Shaping a minibinder against a Fis-like protein

A phenylalanine stood out on one helix of the target, a putative Fis-like DNA-binding protein from Gammaproteobacteria. With a tyrosine and a valine it formed a hydrophobic patch, bordered by acidic residues and a loop. Every structure and binding outcome here was predicted by computation, and none was measured.

Target sequence: MKAQPASNGASLNQVVREVVRQYLDDMGSTPPDNLHAFILGEIERPLIATVLEHVGGNQSRAARILGITRATLRNRIQRYDLSG

Starting binder, 94 residues: SPRERVEELLKNMSPEEQARYRKAMAGGQYLKAAIFVFPPPPDASDEERERRVSLKVAILEIAEEDQPSDLTRFLLALYRRGLAALEEKRRAAQ

This is the structural model for those sequences.
């Protein structure tokens, strides 16, 4: 038995679309607070953590793999408390 | 408690919505119950939307207690931010 959005058969695209649509319907005319940063942060945090683990903490290699500048990567590490 | 808050808020929902909630929760479908059982009518007031989002937050709190997951944590944080925005709008309008 599958339930949305927790279904193992649901694609990432479908889950994101359904959650965001329902959330926007719930808010009506009330503006969402920082929706873009909030949602992307939930994806970006595990992405950066995993890449850093893969390269043994090498920020230059991590930034290259991620396709972002080293300065941007340092900002995200601080933002997401990934120092280690 | 989130269970007490759900029972209070649920009284404002239709018998059909209450039945759908009970069925989903009995089947362990906490996220379905929180997200999809209580769609607001298109013309719902801000107060009705606030009540429905409050209910969704309480259901997600139950979900986090019983079946914690990254998705549940994400949805709870999202809806808590939404509830805060609705509450602020209500206060600004008074």
């Amino acid at each position: 038995m599958k339930a949305q959005p927790a279904s193992n058969g649901a694609s990432l695209n479908q889950v994101v679309r359904e959650v965001v649509r329902q959330y926007l319907d719930d808010m009506g005319s009330t503006p969402p607070d920082n929706l873009h940063a909030f949602i992307l942060g939930e994806i970006e945090r595990p992405l950066i953590a995993t890449v850093l683990e893969h390269v043994g903490g090498n920020q230059s290699r991590a930034a290259r793999i991620l396709g972002i500048t080293r300065a941007t990567l340092r900002n995200r590490i601080q933002r997401y408390d990934l120092s280690g | 408690s989130p269970r007490e808050r759900v029972e209070e808020l649920l009284k404002n929902m239709s018998p059909e919505e209450q039945a759908r909630y009970r069925k989903a929760m009995a089947g362990g479908q906490y996220l379905k119950a929180a997200i999809f059982v209580f769609p607001p009518p298109p013309d719902a007031s801000d107060e009705e939307r606030e009540r429905r989002v409050s209910l969704k937050v309480a259901i997600l709190e139950i979900a986090e207690e019983d079946q914690p997951s990254d998705l549940t944590r994400f949805l709870l944080a999202l809806y808590r931010r939404g509830l805060a925005a609705l509450e602020e709008k209500r206060r600004a309008a008074q």

The binder laid its fifth helix across target Val19, Tyr23 and Phe38, while its third and fourth helices reached target Gln22, Asp25 and Asp26. Each trial made replacements in the template, meaning the best design so far. Replaced residues always belonged to the binder, and the partners they touched to the target.

1. The first trial changed alanine 77 to leucine and arginine 81 to histidine in the fifth helix. Both old residues had rested on Phe38, and Arg81 had also made a salt bridge and a backbone hydrogen bond to Asp33. The predicted effect on binding was a reduction, so the starting design remained the template. No reliable pose emerged. The larger leucine may have crowded Phe38, but the two replacements could not be judged separately.

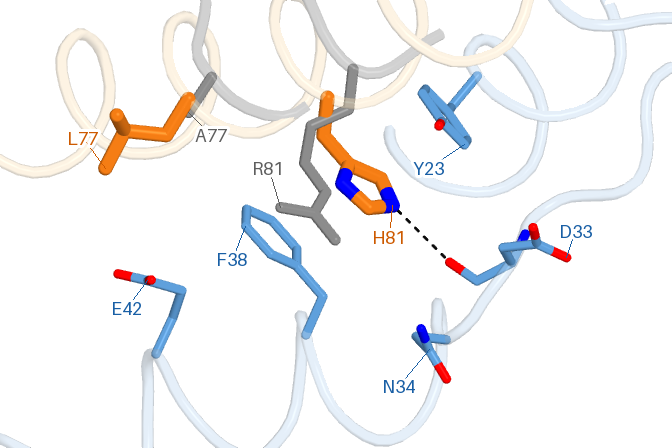
Alanine 77 to leucine and arginine 81 to histidine, with old side chains gray, new ones orange, and target residues including Asp33 and Phe38 blue. Throughout, dashed lines are the polar contacts of just the one model drawn; the description keeps to bonds found in a majority of the models.

2. The binder was altered by phenylalanine 36 to aspartate in the third helix and alanine 85 to arginine in the fifth. Phe36 had touched Pro5, while Ala85 had grazed Met27, Thr30 and Pro31. The modelled grip stayed about as it was, and the template was kept. Asp36 found no lasting partner, whereas Arg85 hydrogen-bonded to the Pro31 backbone and leaned on Asp33. Gain and loss may have cancelled, or both may have been small.

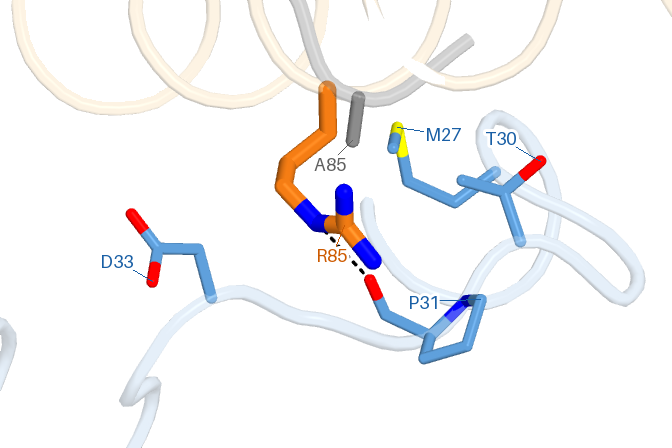
Alanine 85 to arginine, beside target Met27, Thr30, Pro31 and Asp33.

3. This trial combined glutamine 29 to glutamate in a loop, isoleucine 35 to leucine in the third helix and isoleucine 62 to valine in the fourth. Only Ile35 had a steady partner, Gln22. The set roughly matched the template in predicted binding and was not adopted. Leu35 brushed Val19 and Gln22, and the other two stayed out of contact, so these modest replacements probably changed little at the interface.

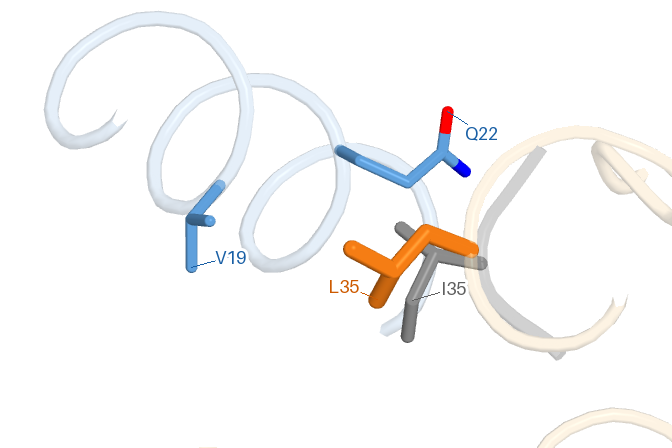
Isoleucine 35 to leucine, near target Val19 and Gln22.

4. The fifth helix received leucine 75 to tyrosine, alanine 85 to arginine and leucine 86 to methionine. Leu75 had touched Val19, Leu86 had met Met27 and Thr30, and Ala85 had skimmed those two and Pro31. The replacements likely made a tighter binder, by prediction, and this became the template. Tyr75 and Met86 kept their predecessors' partners, while Arg85 lay along Met27 and Thr30 and hydrogen-bonded to the Pro31 backbone. Binder Phe74 also reached Val19, and binder Asp46 bonded to Ser29. Fuller coverage at both ends of the site plausibly helped, though no single replacement could be credited.

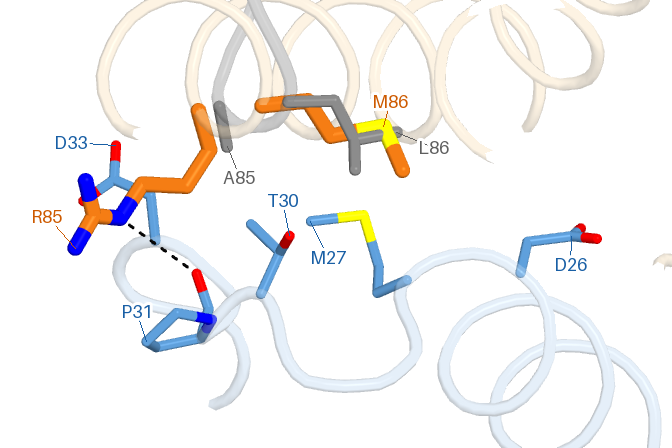
Alanine 85 to arginine and leucine 86 to methionine, with target Met27, Thr30 and Pro31.

5. Arginine 49 to serine, in the fourth helix, accompanied tyrosine 79 to phenylalanine, in the fifth. Arg49 had bonded to the Asp25 backbone and touched Gly28; Tyr79 had lain against Tyr23 and Asp26, hydrogen-bonding to the latter. Afterwards the computed affinity was far lower, and the template stood. Ser49 merely grazed Asp26, and Phe79 kept the packing but lacked the bonding hydroxyl. The backbone bond from binder Gly82 to Tyr23 also vanished. These lost hydrogen bonds probably explained the drop.

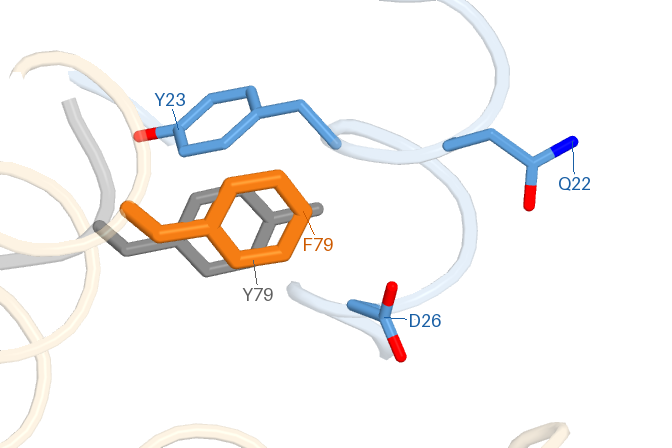
Tyrosine 79 to phenylalanine, beside target Gln22, Tyr23 and Asp26.

6. Next came proline 68 to tyrosine, in a loop without steady target contact, and leucine 78 to isoleucine, where the fifth helix had pressed on Tyr23 and Phe38. Judged against the template, the effect was a large reduction in predicted binding, and both were dropped. The complex could not be modelled with confidence. Isoleucine branches close to the backbone and may have fitted the rings poorly, although losing the proline could also have mattered.

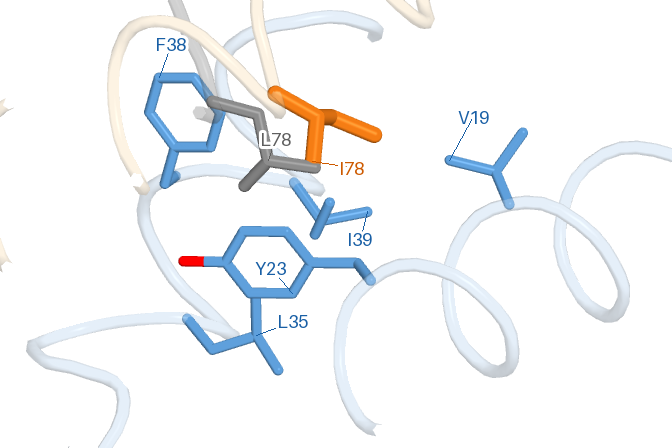
Leucine 78 to isoleucine, among target Val19, Tyr23, Leu35 and Phe38.

7. The binder took leucine 31 to tyrosine, leucine 78 to tyrosine and arginine 85 to glutamine. Leu31, in the third helix, had no steady partner; Leu78 had touched Tyr23 and Phe38, and Arg85 had engaged Met27, Thr30 and Pro31. Its predicted grip loosened greatly, leaving the template unchanged. There was no dependable pose to read contacts from, but a tyrosine at 78 may have been too bulky for the space.

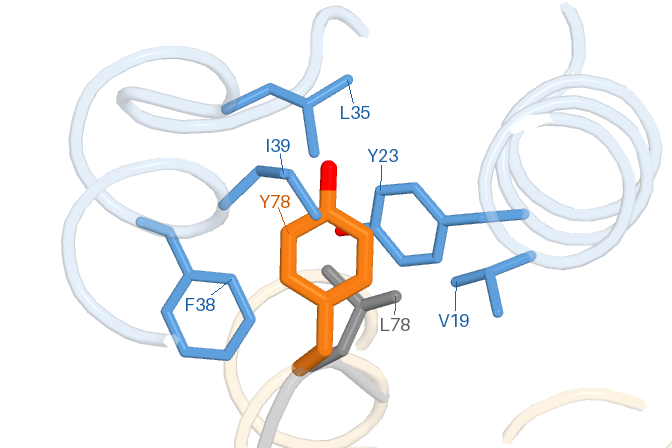
Leucine 78 to tyrosine, laid onto the template's pose near target Tyr23 and Phe38.

8. This trial paired phenylalanine 74 to tyrosine with tyrosine 79 to arginine in the fifth helix. Phe74 had contacted Val19, Phe38, Ile39 and Glu42, and Tyr79 had held Tyr23 and Asp26. The pair fell far short of the template in predicted binding and was discarded. No trustworthy arrangement was found. Both replacements added polarity where rings had packed, which may have been costly to bury.

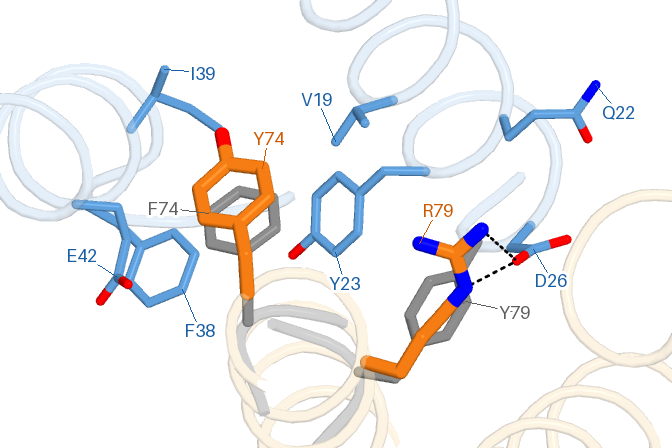
Phenylalanine 74 to tyrosine and tyrosine 79 to arginine, with target Val19, Tyr23, Asp26 and Phe38.

9. Isoleucine 35 to leucine was tried with phenylalanine 74 to methionine. Ile35 had touched Gln22, and Phe74 had spanned Val19, Phe38, Ile39 and Glu42. The result was expected to be a tighter binder and became the template. Leu35 lay against Gln22 and added a backbone hydrogen bond to it, while Met74 kept every partner but Ile39. Flexible, nonpolar methionine perhaps let the helix settle better. Leu35 had brought no evident gain in trial 3, but its new bond could have contributed here.

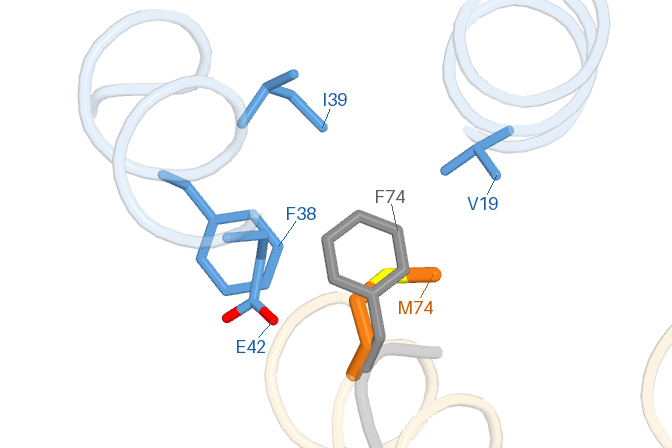
Phenylalanine 74 to methionine, facing target Val19, Phe38, Ile39 and Glu42.

10. The replacements were valine 53 to isoleucine, leucine 78 to methionine and arginine 81 to lysine. Val53, in the fourth helix, had grazed Asp26; Leu78 had touched Tyr23 and Phe38, and Arg81 had engaged Asp33 and Phe38. After them the predicted affinity was lower, so the template stayed. Ile53 pressed on Asp26, Met78 added Val19 and a backbone bond to Tyr23, and Lys81 kept only Phe38. With contacts both gained and lost, the cause was unclear.

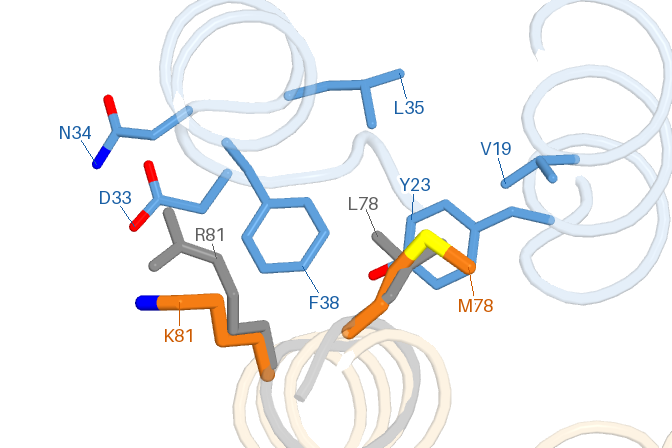
Leucine 78 to methionine and arginine 81 to lysine, near target Tyr23, Asp33 and Phe38.

11. Serine 69 to methionine, in a loop, joined tyrosine 75 to leucine and arginine 85 to asparagine. Ser69 had no steady partner, Tyr75 had covered Val19, and Arg85 had reached Asp33 and the Pro31 backbone. The computed effect on binding was a steep reduction, and none was kept. Met69 stayed out of contact, Leu75 still met Val19, and Asn85 bonded to Asp33 instead of Pro31. Binder Met74 lost Val19, and binder Leu35 and Arg81 lost backbone bonds, suggesting that the smaller side chains at 75 and 85 had let the interface shift.

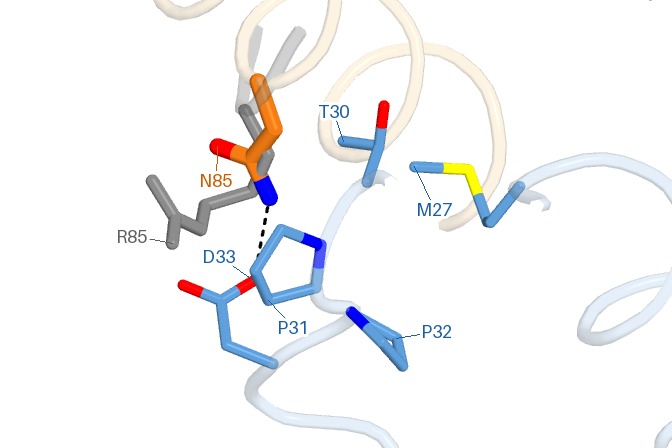
Arginine 85 to asparagine, beside target Thr30, Pro31 and Asp33.

12. The fifth helix was altered by leucine 71 to glutamate and arginine 81 to methionine. Leu71 had no steady partner, while Arg81 had bonded to Asp33 and rested on Phe38. The modelled grip tightened, and the variant became the template. Glu71 made no lasting contact, Met81 kept Phe38 but gave up Asp33, and binder Arg85 gained packing against Pro31. The salt bridge thus appeared dispensable. A nonpolar neighbour may have suited Phe38 better, though an indirect effect of Glu71 remained possible.

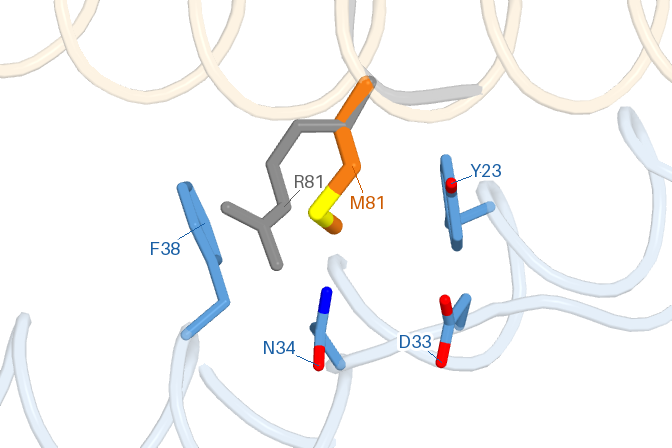
Arginine 81 to methionine, with target Tyr23, Asp33, Asn34 and Phe38.

13. This trial made proline 40 to arginine in a loop and aspartate 70 to glutamate in the fifth helix. Pro40 had skimmed Asp25 and Asp26, and Asp70 had no steady partner. The pair came out about level with the template in predicted binding and was set aside. Glu70 stayed out of contact, while Arg40 lay against both aspartates and formed a salt bridge with Asp26. That pairing perhaps only repaid the cost of displacing water.

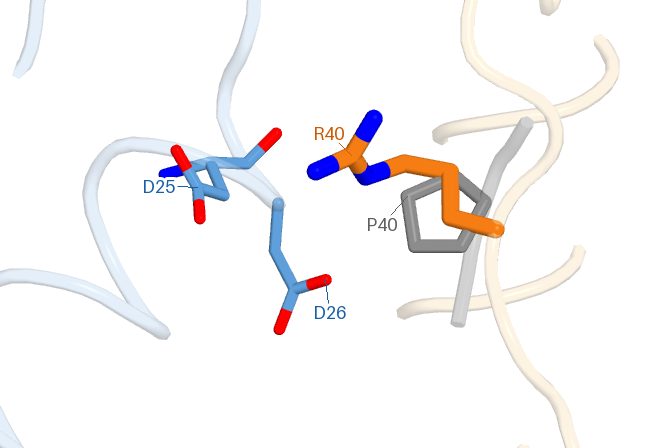
Proline 40 to arginine, near target Asp25 and Asp26.

14. Tyrosine 75 to isoleucine came with lysine 89 to proline in the fifth helix. Tyr75 had touched Val19, and Lys89 had bonded to Ser29 and rested on Thr30. The variant was predicted to be a much looser binder, and the template remained. Ile75 still met Val19, but Pro89 held nothing, and binder Met74 lost Val19, as in trial 11. Proline lacks the backbone hydrogen that a helix uses, so it may have distorted this one; removing the ring at 75 may also have hurt.

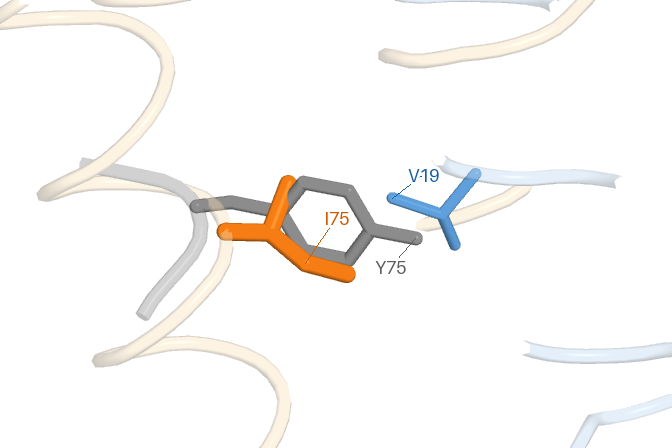
Tyrosine 75 to isoleucine, beside target Val19.

15. Proline 40 to arginine returned, now with isoleucine 59 to threonine in the fourth helix. Pro40 had brushed Asp25 and Asp26, and Ile59 had no steady partner. The computed affinity was about the same, so the template was retained. Arg40 leaned on Asp25 and bonded to its backbone, while Thr59 made no lasting contact. The arginine's different grip from trial 13 suggested that it had no strongly preferred seat.

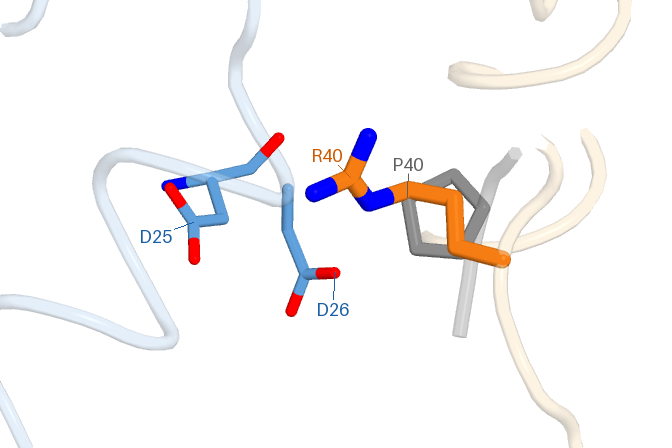
Proline 40 to arginine, alongside target Asp25 and Asp26.

16. Valine 53 to tyrosine was combined with methionine 74 to lysine. Val53 had grazed Asp26, and Met74 had contacted Val19, Phe38 and Glu42. The predicted effect was a large reduction in binding, and neither was adopted. No reliable pose was obtained. A charge against Val19 and Phe38 was plausibly unfavourable despite nearby Glu42, and the bulky Tyr53 may have added crowding.

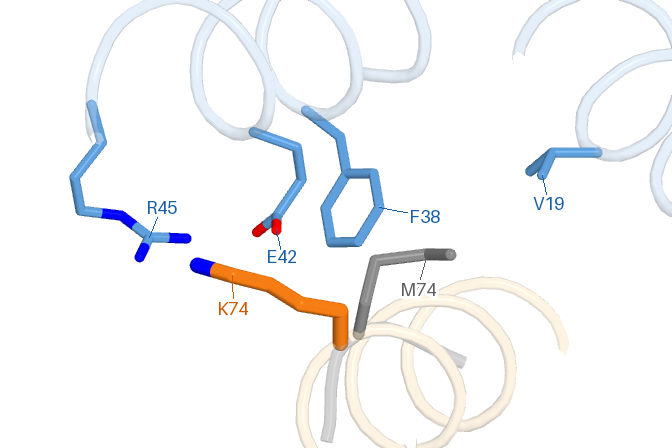
Methionine 74 to lysine, laid onto the template's pose near target Val19, Phe38, Glu42 and Arg45.

The best design overall came from trial 12 and was predicted to bind far better than the start, with a confidently modelled interface. It carried Leu35, Glu71, Met74, Tyr75, Met81, Arg85 and Met86, gathered in trials 4, 9 and 12.

Final binder: SPRERVEELLKNMSPEEQARYRKAMAGGQYLKAALFVFPPPPDASDEERERRVSLKVAILEIAEEDQPSDETRMYLALYRMGLARMEEKRRAAQ

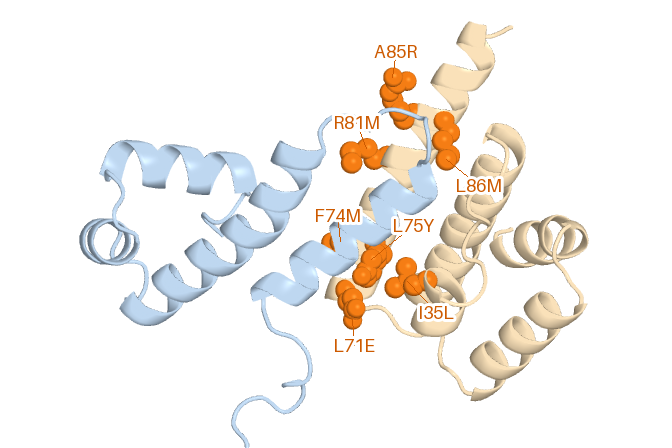
The whole final complex, with the target pale blue, the binder pale orange and side chains differing from the start as orange spheres.

The predictions favoured a helix presenting a largely nonpolar face to target Val19, Tyr23 and Phe38. On the binder, that meant methionine at 74 and 81, tyrosine at 75, a small alanine at 77 and leucine at 78. Around this core they favoured polar anchors: binder Tyr79 and Lys56 on target Asp26, binder Arg49 on the Asp25 backbone, and backbone bonds from binder Leu35 and Gly82 to target Gln22 and Tyr23. Long side chains, binder Arg85, Met86 and Lys89, suited the target stretch from Met27 to Pro31.

Because replacements came in groups, these preferences remained inferences. Extra charge pairing from binder position 40 brought no clear predicted gain, and the salt bridge from 81 was not needed. The predictions argued against polar groups at 74, smaller aliphatic residues at 75, exchanging Leu78 or Tyr79, shortening Arg49 or Arg85, and putting proline into the binding helix.